# Side-chain replacements in a nanobody modelled against a PaaI family thioesterase

The nanobody covered an exposed face of β-strands on its target, a PaaI family thioesterase from Alphaproteobacteria, and reached the loops at its edges. This surface mixed small nonpolar patches with charged side chains. Nothing was measured in the laboratory: both the structures and the effect of each change were computed.

Target sequence: MIATALDRIPMPPVAKLLGWRVVDARPQEGWIRIVFDGKQDFCNPAGFVQGGMLSAMLDDTMGPAVFVMTEGRLFTTTITMNVNFLAPARPGPITGEATVTQLGKTIAFVEGRLTAAEGTLLATATSSIRLVEAAQALR

Starting nanobody: EVQLVESGGGVVQPGGSLRLSCVASRINFRISIFAWYRQTPGNQRDWLATIFDDDYSTYADSVKGRFTVSRDNAKNTVYLQMNSLRPEDTALYYCRDQANKYWGQGTLVTVSS

Modelled complex:
Amino acid sequence: MIATALDRIPMPPVAKLLGWRVVDARPQEGWIRIVFDGKQDFCNPAGFVQGGMLSAMLDDTMGPAVFVMTEGRLFTTTITMNVNFLAPARPGPITGEATVTQLGKTIAFVEGRLTAAEGTLLATATSSIRLVEAAQALR
Amino acid sequence: EVQLVESGGGVVQPGGSLRLSCVASRINFRISIFAWYRQTPGNQRDWLATIFDDDYSTYADSVKGRFTVSRDNAKNTVYLQMNSLRPEDTALYYCRDQANKYWGQGTLVTVSS
């Protein structure tokens, strides 16, 4: 696991729920890779991880990409997220990857994707994210 | 490069037990996340169990209660204890580090009477 600015903040409850773990990052490039636990409890009646839970995993990949790129100086709040669901997601580990495509003063644009262990592309997303200085966001 | 070597497969009767081992090298084992999969001919690999860096583990419904994943950080080894084996458990078994796309050669488990 690559040390990042995320190591210096408490893990949010939603990250614990999702089994969120950073497994690689290139902060200078605004890129991150995260593994999630695709729990049985997240599944729809057909036995696939619900799209809403996949969207939460994407959000929890794309936001952290910005946070690590700015070395923890900028906190993120999602404005929009557009998700395409491309293949059914079976229970088990799910890998998220995100790349910051543009980092402005107050808004960032990020792309994300989820893949299964065998390489199947499960979902893609784009997001626009409001940026606030981390010290100000905590006030 | 990460290297993962599975072992411990063999032939066993229904109801029997086996323990599989996965030895990892060229990796920071203590912080790594490992999962076990199995594959029958003509099918995709099926996920069985994941063990996280804090020893939290999770299981597919098909094996819950029968299989247990564990790790020994001193030996850089992940284990899969398989109990109450059934003929449908016959497969090639793989371990995988979740940070990369490497698959080992696997270890064959055959459950037959």
């Amino acid at each position: 696991m690559i040390a990042t600015a995320l190591d210096r903040i408490p893990m949010p409850p939603v990250a614990k729920l999702l089994g969120w773990r950073v497994v690689d990052a290139r902060p200078q490039e605004g890129w991150i890779r995260i593994v999630f636990d695709g729990k049985q409890d997240f599944c729809n009646p057909a036995g696939f991880v619900q799209g809403g839970m996949l969207s939460a995993m994407l959000d929890d990949t794309m936001g952290p990409a910005v946070f690590v790129m700015t070395e923890g100086r900028l906190f993120t709040t999602t404005i929009t997220m557009n998700v395409n669901f491309l293949a059914p997601a079976r229970p088990g580990p799910i890998t998220g990857e995100a790349t910051v495509t543009q980092l402005g003063k107050t808004i960032a644009f990020v792309e994300g994707r989820l893949t299964a262990a065998e390489g199947t592309l499960l979902a893609t997303a784009t997001s626009s994210i409001r940026l606030v200085e981390a010290a100000q966001a905590l006030r | 490069e990460v290297q993962l070597v599975e072992s411990g497969g063999g032939v066993v009767q229904p109801g029997g037990s086996l323990r599989l081992s996965c030895v990892a090298s060229r990796i920071n084992f203590r912080i790594s996340i490992f999962a076990w999969y199995r594959q029958t001919p003509g099918n995709q690999r099926d996920w069985l169990a994941t063990i996280f860096d804090d020893d939290y583990s999770t299981y597919a419904d098909s094996v819950k209660g029968r299989f247990t994943v564990s790790r020994d950080n001193a030996k850089n080894t992940v284990y899969l204890q398989m109990n109450s084996l059934r003929p449908e458990d016959t497969a090639l078994y793989y371990c995988r580090d979740q940070a990369n796309k490497y698959w080992g050669q696997g270890t064959l488990v055959t459950v037959s009477s």

Residues were numbered sequentially along each chain, not by an antibody scheme. Each candidate was made from, and compared with, the best design up to that point, called the parent. All replacements were in the binder, whose three variable loops are CDR1, CDR2 and CDR3.

## The patch around target R21

The first candidate carried F52S in CDR2, where the phenylalanine had rested against target R21 and D37. Predicted binding was much weaker, and the starting design remained the parent. No reliable complex emerged. A flat ring can lie along an arginine and cover neighbouring surface, which serine was probably too small to do.

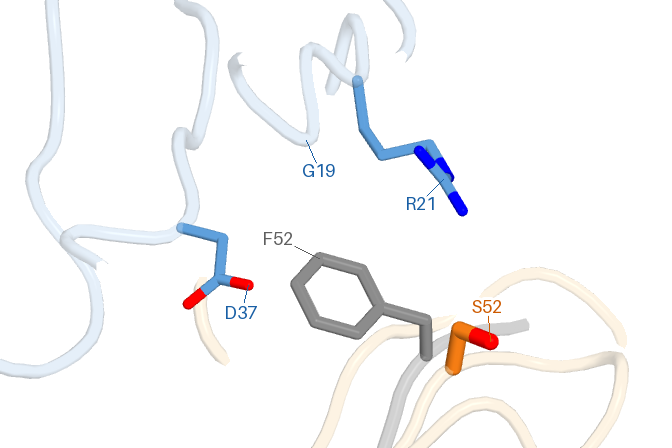
F52S overlaid on the parent's pose near target G19, R21 and D37, with the old side chain gray, the new one orange and target residues blue. Here and below, any dashes link polar atoms that lie close in one sampled model; a bond that most other predictions lack is treated as absent in the text.

I33L altered a CDR1 isoleucine that lay against target R21 and V35. The calculation strongly disfavored it and could not place the binder with confidence. Leucine has the same size and nonpolar character as isoleucine but branches farther from the backbone, so shape may have mattered here.

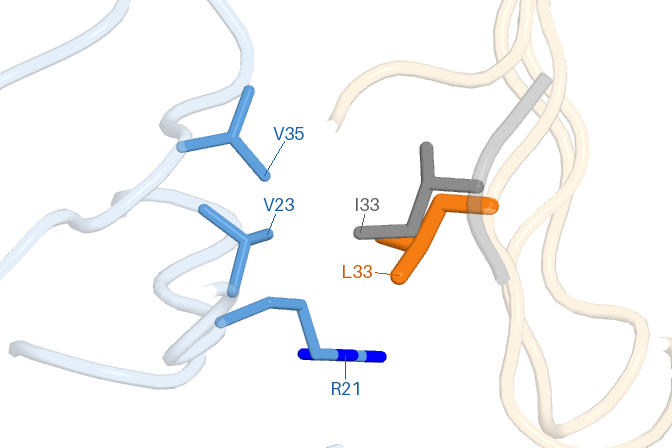
I33L beside target R21, V23 and V35.

In CDR2, D53L replaced an aspartate that formed a salt bridge with target R21. The result was a large predicted loss, with no dependable binding geometry. Leucine cannot pair with a positive charge, and removing that pairing was the likely cost.

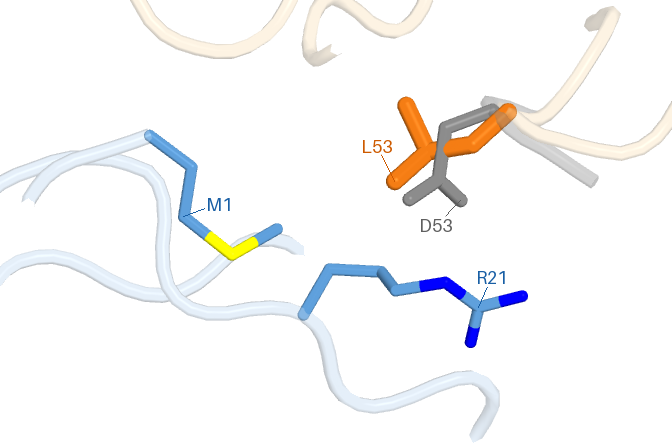
D53L overlaid on the parent's pose near target M1 and R21.

## The rim of the interface

A99S changed a CDR3 alanine that touched target V23 and hydrogen-bonded through its backbone to target R33. This candidate was predicted to bind better and became the parent. Serine kept the same contacts, so they did not explain the gain. A small hydroxyl group may simply have suited this partly polar edge.

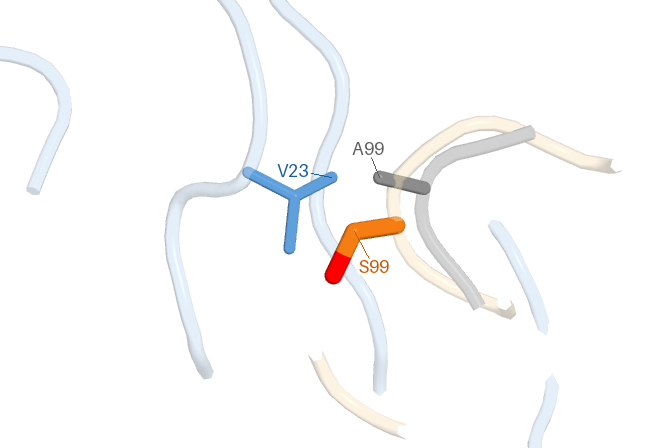
A99S next to target V23.

The CDR1 replacement N28M involved an asparagine that only grazed target M1. Predicted binding was weaker, and the candidate was dropped. Methionine found no lasting partner on the target, so it may have left a nonpolar chain exposed with nothing gained in return.

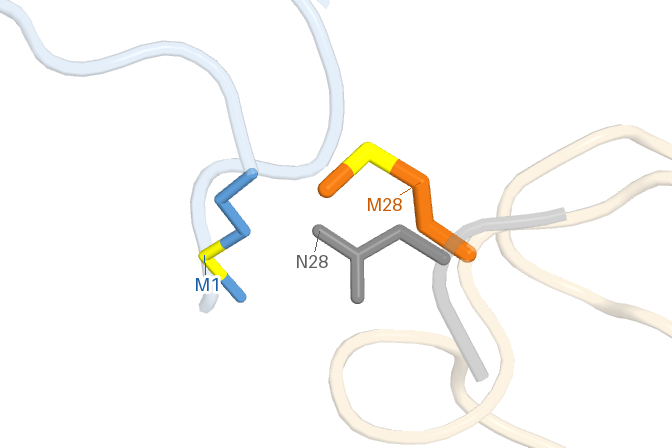
N28M near target M1.

The next candidate combined T58S in CDR2 with R96G in CDR3. T58 had lightly touched target D37, while R96 had lain against target A117 and hydrogen-bonded to its backbone. The pair was favored by the calculation and joined A99S in the parent.

S58 now hydrogen-bonded to D37, whereas G96 made no stable contact. Binder K101 also shifted, leaving the like charge of target R33 and a salt bridge with target E97. It settled against target T95, hydrogen-bonding to that residue and to the backbone of target A116. Either the new serine bond or this rearrangement could have contributed.

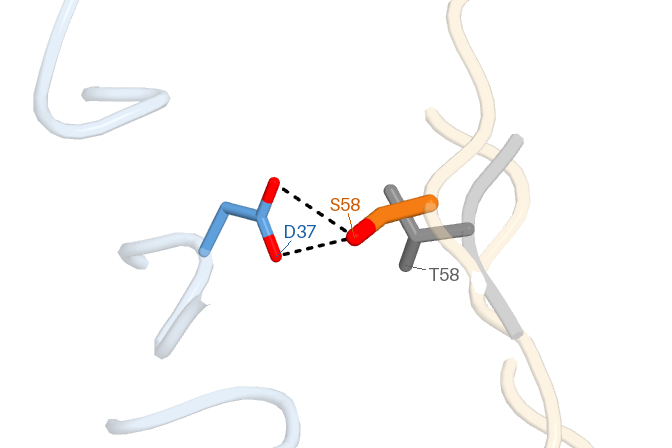
T58S beside target D37.

## The strand face under CDR1 and CDR2

F52H put histidine in place of the ring that lay on target R21 and D37. It was predicted to bind far worse and was not kept. The binder had no well-defined placement, suggesting that a smaller, more polar ring could not stand in for phenylalanine.

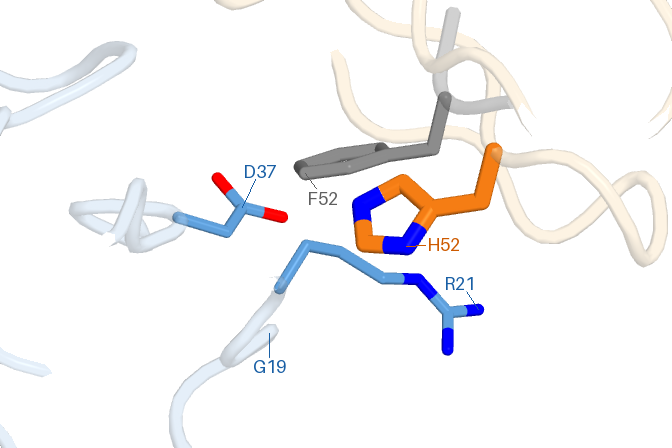
F52H with target G19, R21 and D37.

I33L, F52I and Y56F were then made together. I33 had contacted target R21 and V35, F52 had contacted R21 and D37, and Y56 had hydrogen-bonded to D37. The calculation gave a large loss and no trustworthy complex. I33L had already been disfavored alone, so the cost of losing the F52 ring or the Y56 hydroxyl could not be read from this candidate.

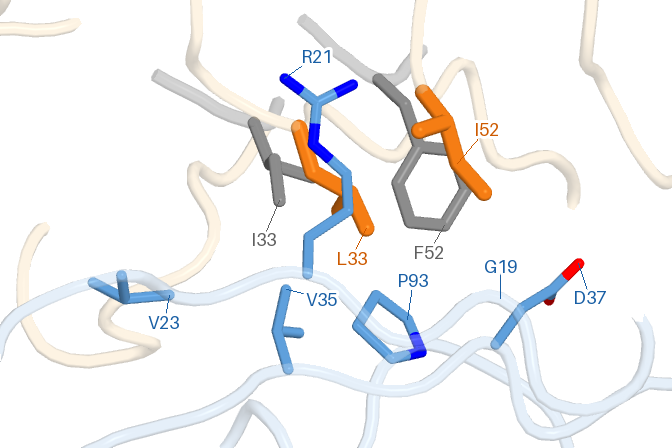
F52I and I33L among target G19, R21, V23, V35, D37 and P93.

Another candidate spanned the three loops with I33G, S58K and Q98L. In the parent, I33 rested on target R21 and V35, S58 hydrogen-bonded to target D37, and Q98 lay against target P93. Predicted binding was far weaker, and the pose was uncertain. Glycine removed the side chain covering V35 and lysine was much longer than serine, but neither these changes nor Q98L could be singled out.

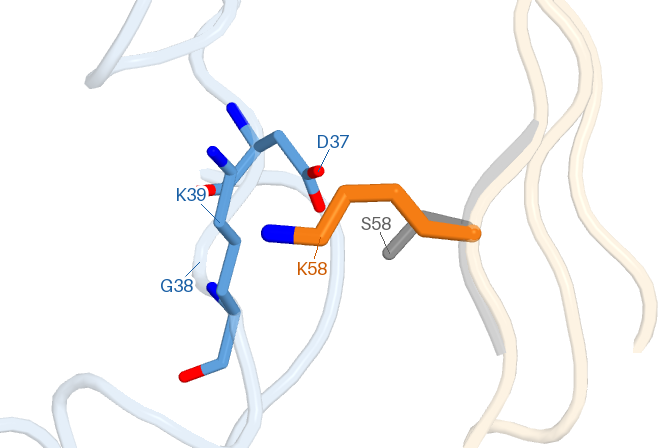
S58K overlaid on the parent's pose near target D37, G38 and K39.

I33D and A35L changed neighbouring CDR1 residues, the isoleucine on target R21 and V35 and an alanine on target P93. Together they were expected to hurt badly, and the parent stood. No convincing arrangement was found. Aspartate might have paired with R21, but it also brought charge to a nonpolar valine, while leucine may have crowded P93.

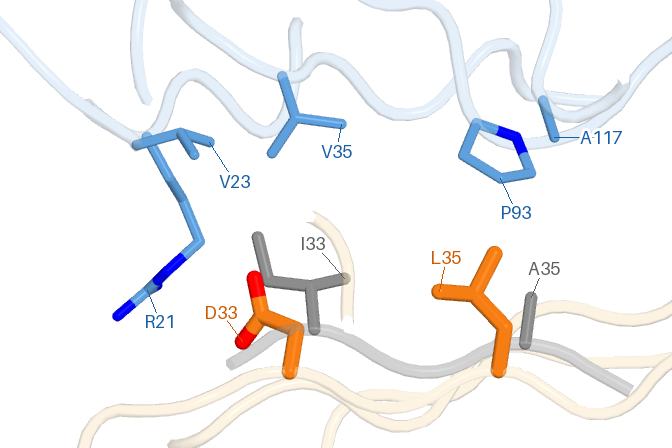
I33D and A35L with target R21, V23, V35, P93 and A117.

## Contacts from target R21 across to T95

D54G in CDR2 was paired with K101T in CDR3. D54 had formed a salt bridge with target R21, and K101 had engaged target T95 and the A116 backbone. The calculation disfavored the combination. Neither new residue held a contact with the target, although binder Y56 gained packing against target D37. The lost salt bridge was a plausible cause, but it was not tested separately.

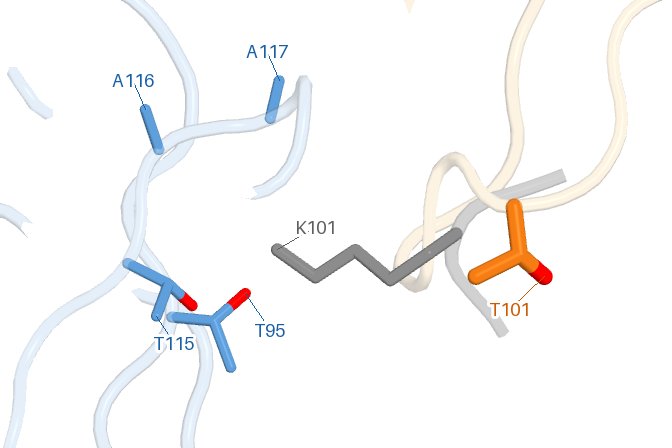
K101T near target T95, T115, A116 and A117.

T50K, F52R and Y56A all fell within CDR2. T50 had brushed target P93, F52 had covered target R21 and D37, and Y56 had hydrogen-bonded to D37. A large predicted loss followed, and the complex could not be modelled reliably. The candidate had given up aromatic surface and added positive charge near R21, either of which may have opposed binding.

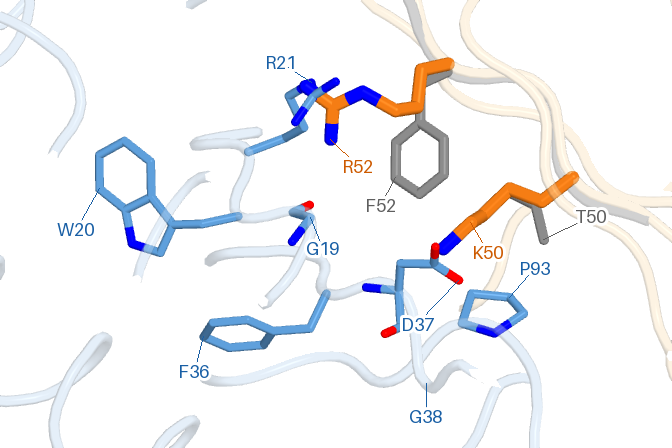
F52R and T50K overlaid on the parent's pose, with target residues including R21, D37 and P93.

I33P, D53N and S99D came next, replacing the isoleucine on target R21 and V35, an aspartate paired with R21, and the serine on target V23. This candidate was predicted to bind worse and was set aside.

P33 lay against V23 and V35, while N53 only skimmed R21 and D99 only skimmed target R33 and A117. Binder I31 gained contact with target I2, and F52 with target V35 and F36, but Q98 left target P93 and K101 left target T95. The interface appeared to have shifted, and its new packing may not have offset the contacts given up, including the salt bridge.

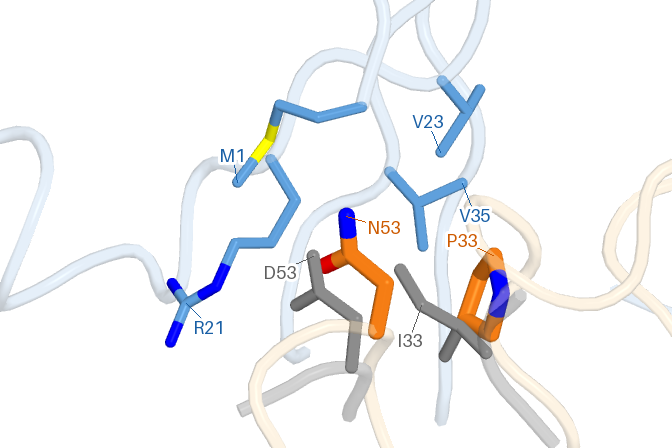
I33P and D53N near target M1, R21, V23 and V35.

A further candidate carried I31P, I33L and K101N. I31 had made slight contact with target M1, I33 had rested on target R21 and V35, and K101 had bonded to target T95 and the A116 backbone. Its predicted binding was much weaker.

P31 and N101 had no persistent target contacts, and L33 touched V35 and P93 instead of R21. Binder S32 moved against R21, and Q98 hydrogen-bonded to T95 and touched target A117. This displacement was consistent with a poor fit for leucine at position 33, though the other replacements may have contributed.

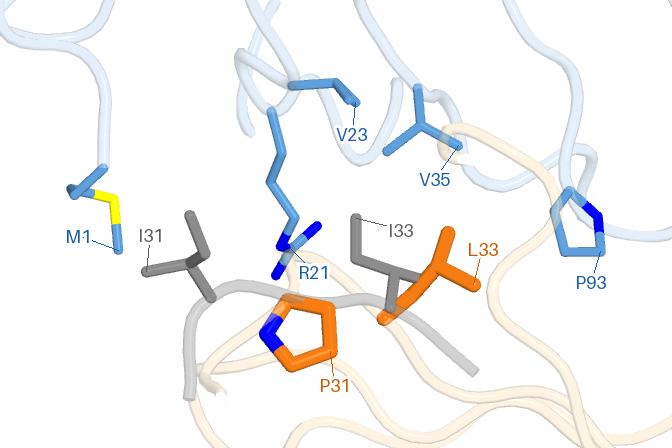
I33L and I31P with target M1, R21, V23, V35 and P93.

## The surfaces near target A117 and D37

G96R, Q98E and K101Q were combined in CDR3. G96 had lacked a stable contact, Q98 had lain on target P93, and K101 had engaged target T95 and the A116 backbone. The result was a predicted gain, and this candidate became the parent, retaining S58 and S99.

The restored R96 again lay against target A117 and hydrogen-bonded to its backbone. E98 stayed on P93, and Q101 only grazed target R33 and T95, so the bonds made by K101 were dispensable in this setting. The recovered arginine contact may have helped, as may a less positive charge at positions 98 and 101 near R33, but their shares were not separated.

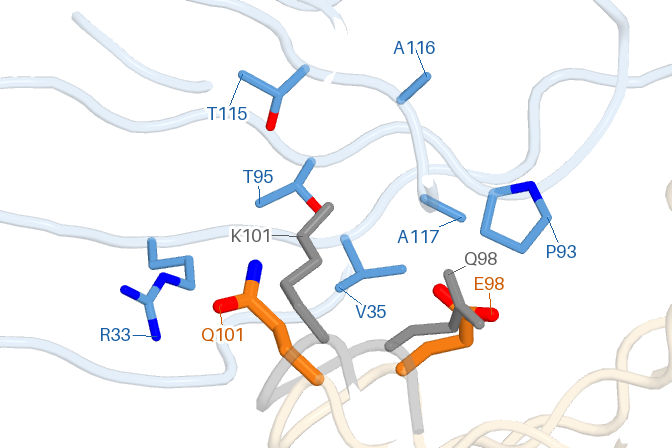
K101Q and Q98E among target R33, V35, P93, T95 and A117.

Y56W and S58R enlarged CDR2 residues that each hydrogen-bonded to target D37. The calculation strongly disfavored the pair. R58 packed against D37 and formed a salt bridge with it, but W56 made only glancing contact with target R21. Binder F52 lost D37, and framework D61 lost a backbone hydrogen bond to target Q40. The added bulk probably disturbed the fit by more than the salt bridge could repay.

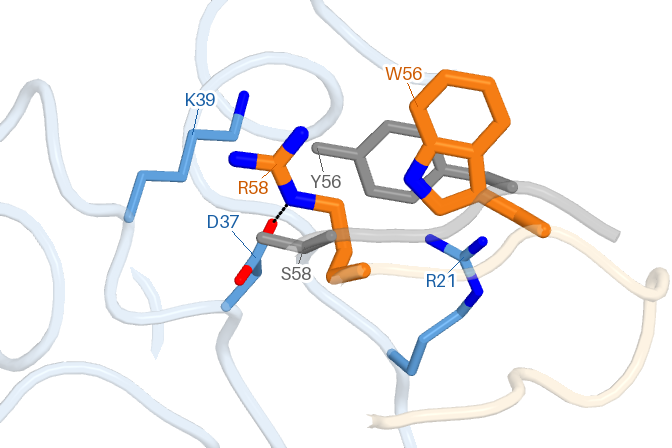
S58R and Y56W near target R21, D37 and K39.

F52T was combined with S99N, replacing the ring on target R21 and D37 and the serine on target V23. This candidate was predicted to bind far worse, leaving the parent unchanged. N99 still contacted V23, but T52 scarcely reached R21. Given the earlier single replacements of F52, loss of the ring was the likelier cause.

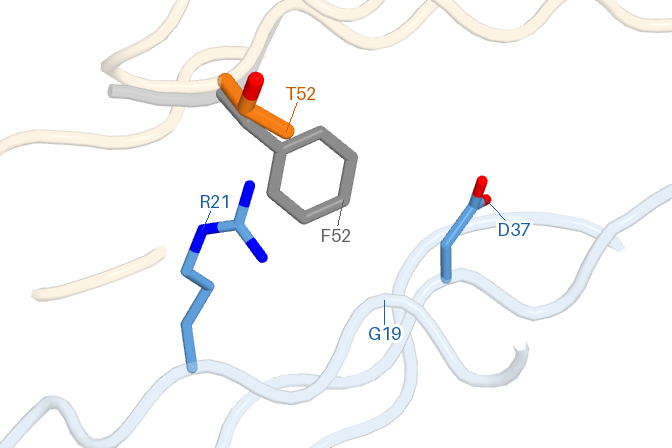
F52T beside target G19, R21 and D37.

## The interface as a whole

The best design carried T58S, Q98E, A99S and K101Q, with the original R96 back in place. Its modelled interface was confident, and its predicted binding was much stronger than that of the starting nanobody.

Final nanobody: EVQLVESGGGVVQPGGSLRLSCVASRINFRISIFAWYRQTPGNQRDWLATIFDDDYSSYADSVKGRFTVSRDNAKNTVYLQMNSLRPEDTALYYCRDESNQYWGQGTLVTVSS

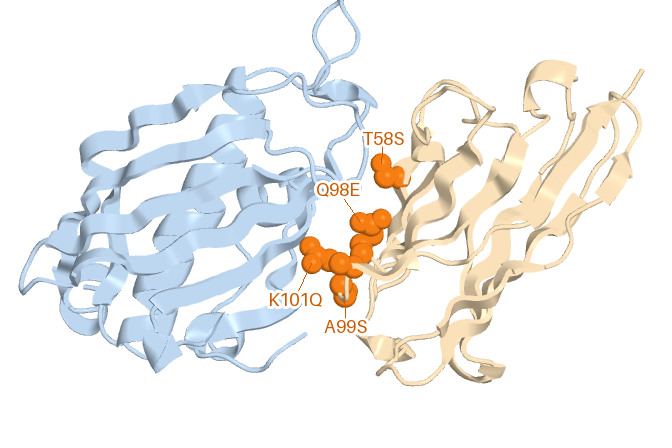
The final complex, with the target pale blue, the binder pale orange and side chains that differ from the start as orange spheres.

The predictions favored a close-fitting core around target R21, V35 and D37. This meant phenylalanine at binder position 52, isoleucine at 33, and an acidic side chain at 53 and probably at 54 to pair with R21. Every candidate that changed one of these was disfavored, though only positions 33, 52 and 53 were tested singly. Target D37 accepted hydrogen bonds from Y56 and the small S58.

In CDR3, the calculation favored serine over alanine at position 99, beside target V23. R96 on target A117, E98 on target P93 and Q101 were favored as a group. The framework, which was never varied, supplied further contacts: Q44, R45 and D46 with target R90, W47 with target P91 to P93, Y37 and W103 with A117, and D61 with Q40.

On these predictions, a binder should keep that core and avoid smaller or more polar substitutes for F52, even a conservative leucine at 33, and loss of negative charge beside target R21. Bulkier side chains around target D37 also appeared best avoided, even when they offered a salt bridge.